# Designing a nanobody against a Pseudomonas DUF1652 protein

The target, a DUF1652 domain-containing protein from Pseudomonas: MRNRVERMSLCSYVQAFFPMNFDVTLDRSDVNPDHRVLTVRDAVTHNTAVYEGPLLAIIDICSMGDIAARMCSQLAEQATGPRKSHLEMRQRA

The starting nanobody, numbered sequentially along the chain: DVQLVESGGGLVQPGGSLRLSCAASGRPLSSLANGWFRQAPGKAREFVVAINRGGRISDAVSLEGRFTISRDNAKNTVYLQINSLRPEDTAVYYCASVVPYEDDDDEDNLLYVYWGQGTLVTVSS

Predicted structure:
Amino acid sequence: MRNRVERMSLCSYVQAFFPMNFDVTLDRSDVNPDHRVLTVRDAVTHNTAVYEGPLLAIIDICSMGDIAARMCSQLAEQATGPRKSHLEMRQRA
Amino acid sequence: DVQLVESGGGLVQPGGSLRLSCAASGRPLSSLANGWFRQAPGKAREFVVAINRGGRISDAVSLEGRFTISRDNAKNTVYLQINSLRPEDTAVYYCASVVPYEDDDDEDNLLYVYWGQGTLVTVSS
């Protein structure tokens, strides 16, 4: 098994950035066809995080890594010390 | 066709350091975006760090900067330097490369992901 090539949907690829117990959905934006809406829900705590941004940011492994790291950190923080809801994440490309 | 082969895993003590290697063949590494993921027993695969074609680096914030990716284009090899090792870093570490795929994007975008076989890192007290 030396050569593993997987053709995968964008949603399956994005799932690889998150723990298995997180429900990941990826939808097209109704308003901007170049955007995607990424919703991640922790199935244990029911906390959610949402990201909307350009498809190219999700395809780029570094940008997707940044997005996922922030969403996971936000969800982990909600689980250990609930405070005011943070409904938005600032994104600087 | 790209092949990725990881090496450098093993048993280390907490607080130690380890360098993993990912030898690529089939394409120049400079034409690829590369990342490291890990999967601990019984857990989902987790993003660790990536480097894109332009050399920009992104790492998981929860890992506190202990993981550093680098590239040697002459050897066609990607490295992962792991410092201040902790028991929770025990996992199989995977090298990955991602290439966009256009032919089926009238529904969803598709990607080709090349995975190595993984290399096991065990951190024991």

All structures and effects on binding described here come from computer prediction, not laboratory measurement.

## CDR3 and the target's strand

The binder's L111, in CDR3, makes a backbone hydrogen bond with target M8 and nestles against L10, Y13 and I59. True or false: L111F strengthens predicted binding? False; it gets weaker, and the starting design remains the reference, the best so far. Phenylalanine reaches the same hydrophobic residues but loses the backbone bond, and binder N109 loses its hold on target R36. The larger ring probably nudges the loop out of place.

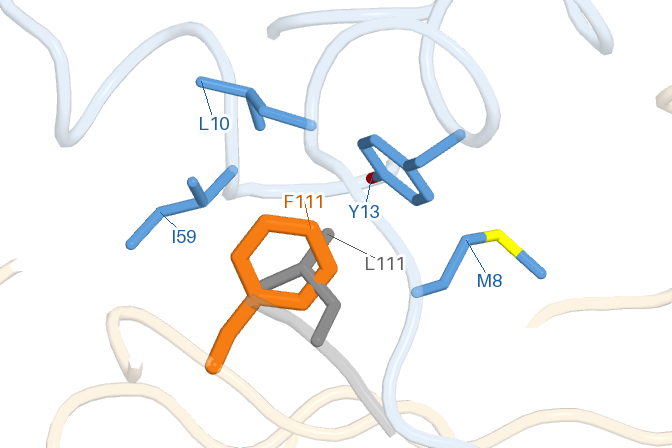
L111F beside target M8, L10, Y13 and I59, with the old side chain gray, the new one orange and target residues blue. These views use one predicted model apiece and draw its polar contacts as dashes; the discussion ignores those that don't recur across predictions.

Beside L111, binder L110 only grazes target R7, M8 and S9, while V113 bonds to the backbone of E6 and rests on M8. Would L110A, L111R and V113A together be expected to raise or lower binding? Lower it, most likely. A110 touches R7, but R111 gives up the hydrophobic packing, A113 hardly reaches the target, and N109 loses hydrogen bonds. Poorer packing is a plausible cause, though no single mutation can be blamed.

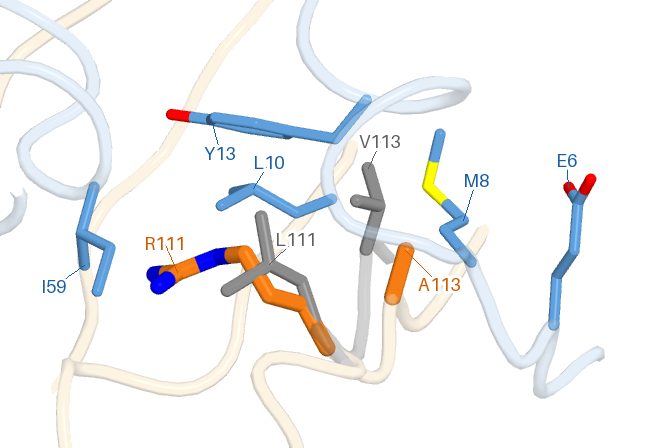
L111R and V113A with target E6, M8, L10, Y13 and I59.

True or false: L111Y, putting tyrosine where leucine meets target M8, L10, Y13 and I59, would outperform the reference? False, it is predicted to underperform. Of those contacts only I59 survives, and N109 again loses its bonds. Both aromatic replacements disturb the backbone pairing, which suggests a site better shaped for leucine.

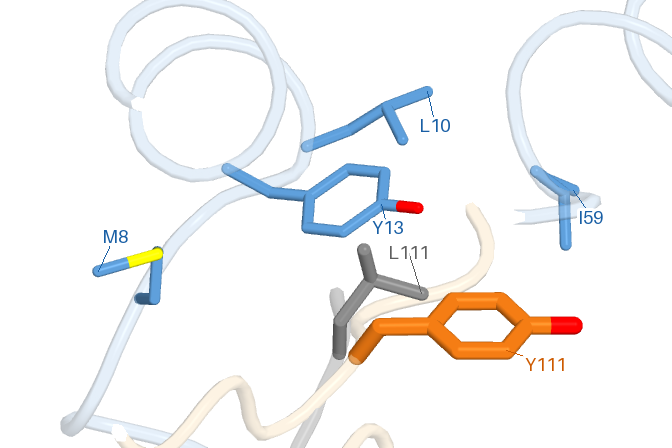
L111Y with target M8, L10, Y13 and I59.

## CDR2 and its edge

Binder I57, in CDR2, just brushes target C62. True or false: I57T strengthens binding? True, predicted binding improves, and I57T enters the reference. Threonine itself only skims C62 and D66, so its own contacts do not explain the gain. Small adjustments elsewhere may contribute: binder S58 now rests on target G65, and framework R45 forms a salt bridge with target E6.

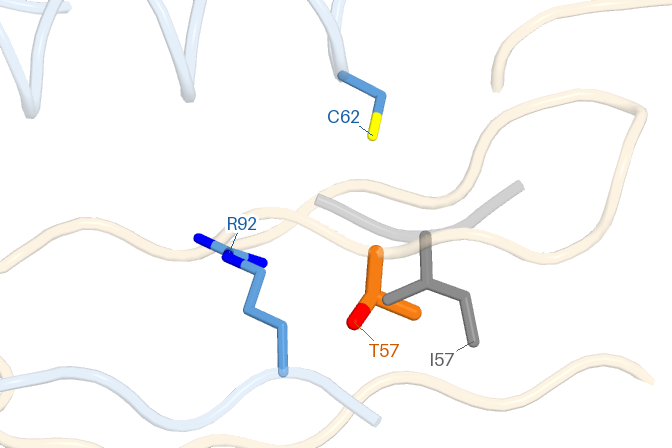
I57T with target C62 and R92.

Now pair T57E, at that lightly touching position, with V113G, which removes the side chain lying on target M8. Should binding rise or fall? The prediction is that it falls. E57 barely meets C62, and G113 keeps the backbone bond to E6 but loses the packing, although binder W115 now reaches M8. Glycine's flexibility could be the cost, as could an extra negative charge near target D66.

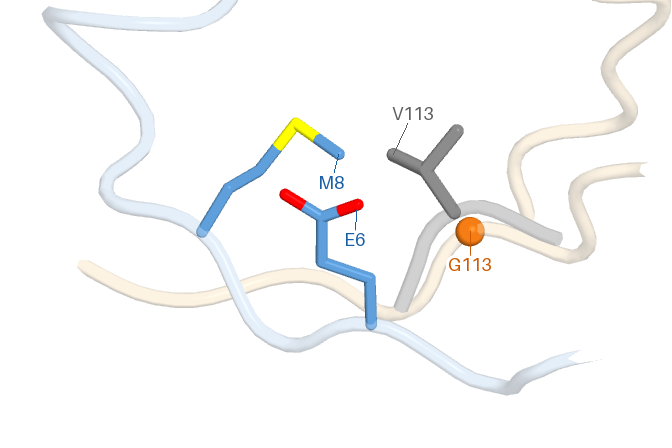
V113G with target E6 and M8.

## Along CDR3

Binder E102 has no lasting target contact, whereas L111 and V113 both pack against the target and pair with its strand. True or false: E102Y, L111R and V113A together would outperform the reference? False, they are predicted to fall far short. Y102 finds target L55 and I59, and this time R111 retains leucine's contacts and adds a hydrogen bond to the I59 backbone. Yet A113 loses M8, and binder F47 and A50 lose target I61 and C62, respectively. The new contacts may not repay those losses and the cost of placing a charge among hydrophobic residues.

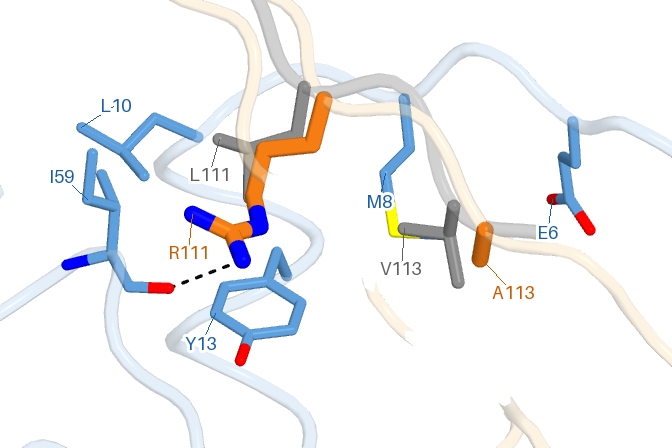
L111R and V113A with target E6, M8, L10, Y13 and I59.

This round combines E102V, at the same idle position, with V113E, where valine covers target M8. True or false: the pair strengthens binding? False; predicted binding gets much weaker. V102 touches target L55, and E113 preserves valine's contacts, while a few others slip elsewhere. A carboxylate beside nonpolar M8 and acidic E6 is probably unfavorable. Still, both rounds that replace E102 fare very badly, so that change may matter too.

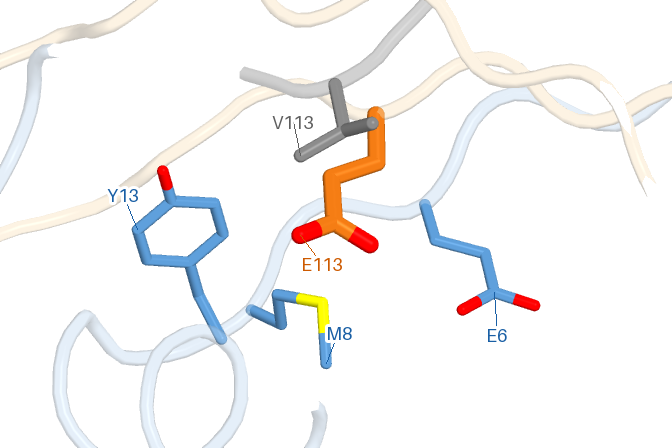
V113E with target E6, M8 and Y13.

## Around the target's I61

Binder A33, in CDR1, scarcely reaches target D60 and I61. In CDR3, V98 lies against Y13, I59 and I61, and Y112 against V5 and R7. Would A33V, V98I and Y112T be expected to raise or lower binding? Raise it, most likely, and all three join the reference. V33 now presses on D60 and I61, I98 keeps Y13 and I61 but not I59, and T112 largely withdraws. Slightly larger hydrophobic side chains may enclose I61 better, though the credit belongs to the set.

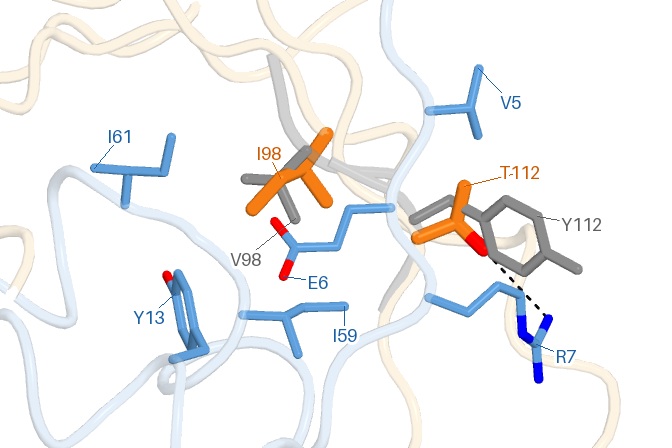
V98I and Y112T with target V5, E6, R7, Y13, I59 and I61.

With V33 against target D60 and I61, and binder L110 and T112 only skimming the strand, consider V33D, L110F and T112S. True or false: this variant would beat the reference? False, it is expected to bind less well. F110 gains packing on M8 and S9, and S112 barely touches E6. D33 hydrogen-bonds to the I61 backbone but sits close to the equally negative D60, making repulsion a reasonable suspect.

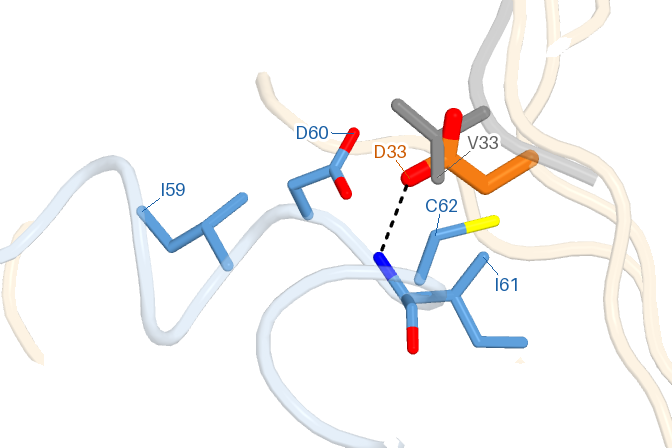
V33D with target I59, D60, I61 and C62.

Binder G35, in CDR1, lies just within reach of target I61, and D103, in CDR3, has no steady partner. True or false: G35L with D103S strengthens binding? False; the prediction is far worse. No reliable bound arrangement emerges, so there are no new contacts to read. Leucine may crowd the space that glycine leaves for I61, but D103S cannot be excluded.

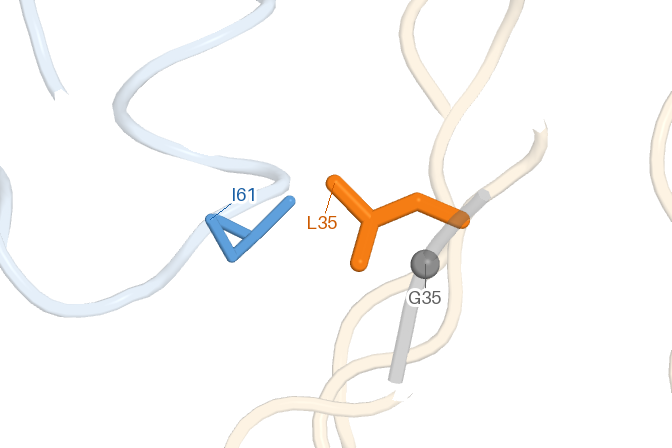
G35L with target I61.

## CDR2 and the target's helix

Binder S58 rests on target C62 and G65, and hydrogen-bonds to D66 and to the backbones of C62 and D66. Would S58K be expected to raise or lower binding? Lower it, and by a lot: the model cannot settle on a convincing complex. Lysine might seem a natural partner for D66, but this reference may depend on serine's short hydrogen bonds.

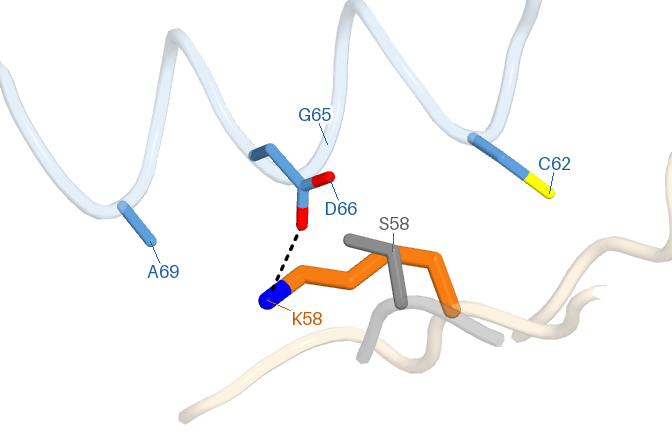
S58K with target C62, G65, D66 and A69.

Binder A50, in CDR2, sits against target I61 and C62, while E107, in CDR3, grazes R28. True or false: A50L with E107W would outperform the reference? False, it is predicted to do far worse, with no dependable placement on the target. Alanine already touches the helix, so leucine may not fit, although the bulky tryptophan could also be responsible.

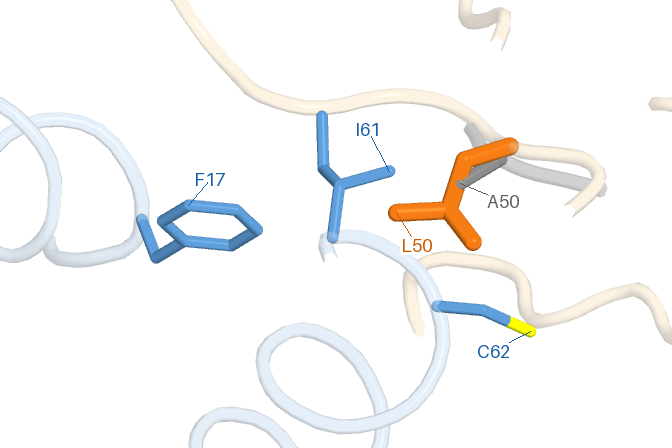
A50L with target F17, I61 and C62.

## Charges across the interface

In CDR3, binder D105 only brushes target R7, and T112 has little contact with V5, E6 and R7. True or false: D105Y with T112D strengthens binding? True, computed binding improves, and both mutations pass into the reference. Y105 settles on target I59, while D112 packs against V5 and forms a salt bridge with R7. In effect, the negative charge moves to where it can engage the arginine, and a ring covers a hydrophobic surface. Either or both may account for the gain.

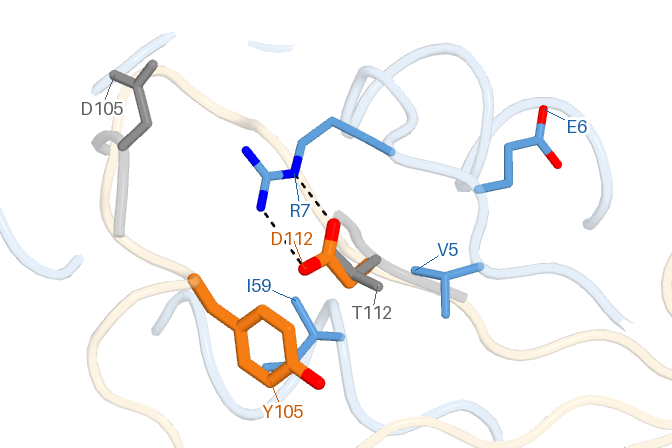
T112D and D105Y with target V5, E6, R7 and I59.

In this reference, binder S58 still touches target C62 and hydrogen-bonds to D66. Would S58K raise or lower binding here? Neither; predicted binding is about unchanged. Lysine lies along C62, G65 and D66 and forms a salt bridge with D66, apparently a fair trade for serine's bonds. The same mutation fared very badly before D105Y and T112D, so perhaps a better anchored CDR3 makes it tolerable. The reference keeps serine.

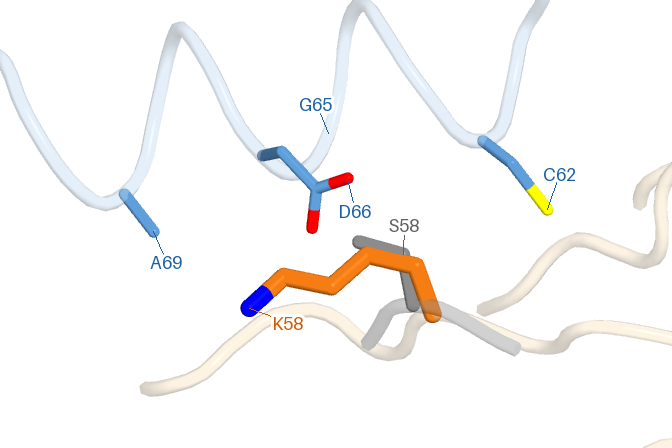
S58K with target C62, G65, D66 and A69.

Binder V33 leans on target D60 and I61, and E107 now has no consistent contact. True or false: V33D with E107D would outperform the reference? False, it is predicted to trail far behind. D107 gains a salt bridge with target R28, but D33 again lands near D60, and binder A50 loses C62. The new bridge seems unable to offset the trouble around position 33.

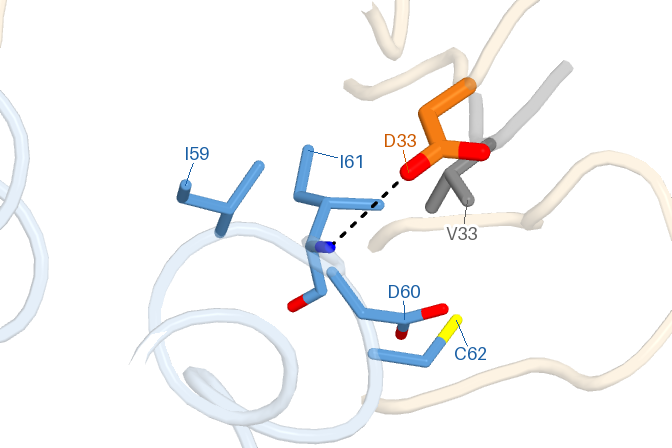
V33D with target I59, D60, I61 and C62.

## CDR3 and CDR1 side chains

Binder L110 now lies against target R7. True or false: L110Y strengthens binding? False; predicted binding is essentially unchanged, and leucine stays. Tyrosine spreads across R7, M8 and S9, and binder L111 gains packing on M8. Position 110 appears to have room for a ring, but a broader contact is not necessarily a more favorable one.

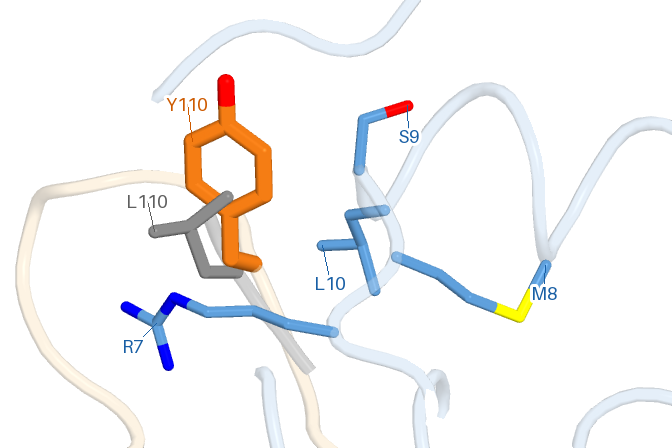
L110Y with target R7, M8, S9 and L10.

What about V33D alone, replacing the valine that covers target D60 and I61: should binding rise or fall? It is predicted to fall sharply. Aspartate still touches I61 and bonds to its backbone, but faces the like charge of D60. Binder F47 loses I61, A50 loses C62, and S58 loses its bond to the D66 backbone, despite new contacts from N52 and R56. This mutation is enough to do the damage, probably through repulsion and the partial burial of a charge.

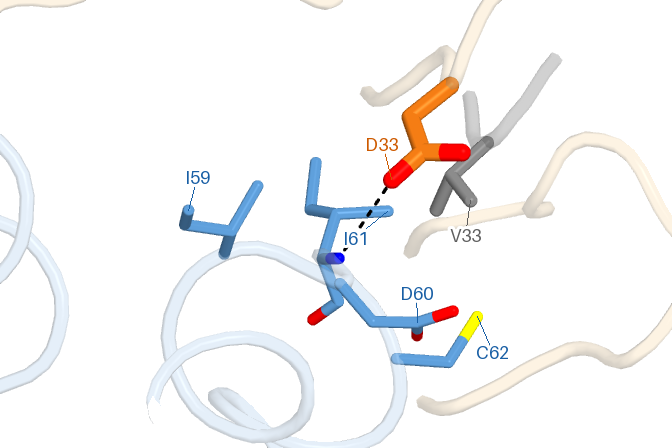
V33D with target I59, D60, I61 and C62.

## What this target wants

The best design carries A33V, I57T, V98I, D105Y and Y112D, the last reached by way of threonine. It is predicted to bind far better than the start, with a confidently modelled interface.

Its sequence: DVQLVESGGGLVQPGGSLRLSCAASGRPLSSLVNGWFRQAPGKAREFVVAINRGGRTSDAVSLEGRFTISRDNAKNTVYLQINSLRPEDTAVYYCASIVPYEDDYDEDNLLDVYWGQGTLVTVSS

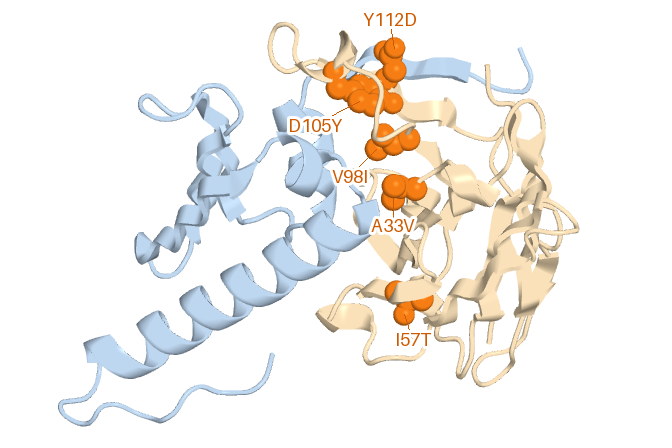
The final complex, with the target pale blue, the binder pale orange and side chains that differ from the start as orange spheres.

The predictions favor a binder that pairs backbone to backbone with the target, using N109, L111, V113 and W115 against target L10, M8, E6 and R4. Leucine suits position 111, where aromatic rings disrupt that pairing. Valine is the safest choice at 113, since every variant replacing it fares worse, though always alongside other mutations.

They also favor a close hydrophobic fit around target I61, supplied by binder V33, F37, F47, A50 and I98, with Y105 and L111 covering nearby I59. Positions 35 and 50 are probably best kept small, although that evidence comes from paired mutations.

Charges in the favored design meet their opposites: binder D112 with target R7, R45 with E6, and R56 with D66. Threonine is preferred to isoleucine at 57, and serine is the dependable choice at 58, where lysine is tolerated in only one of the two settings tried. Position 110 accepts leucine or tyrosine. The clearest thing to avoid is an acidic side chain at 33, beside target D60.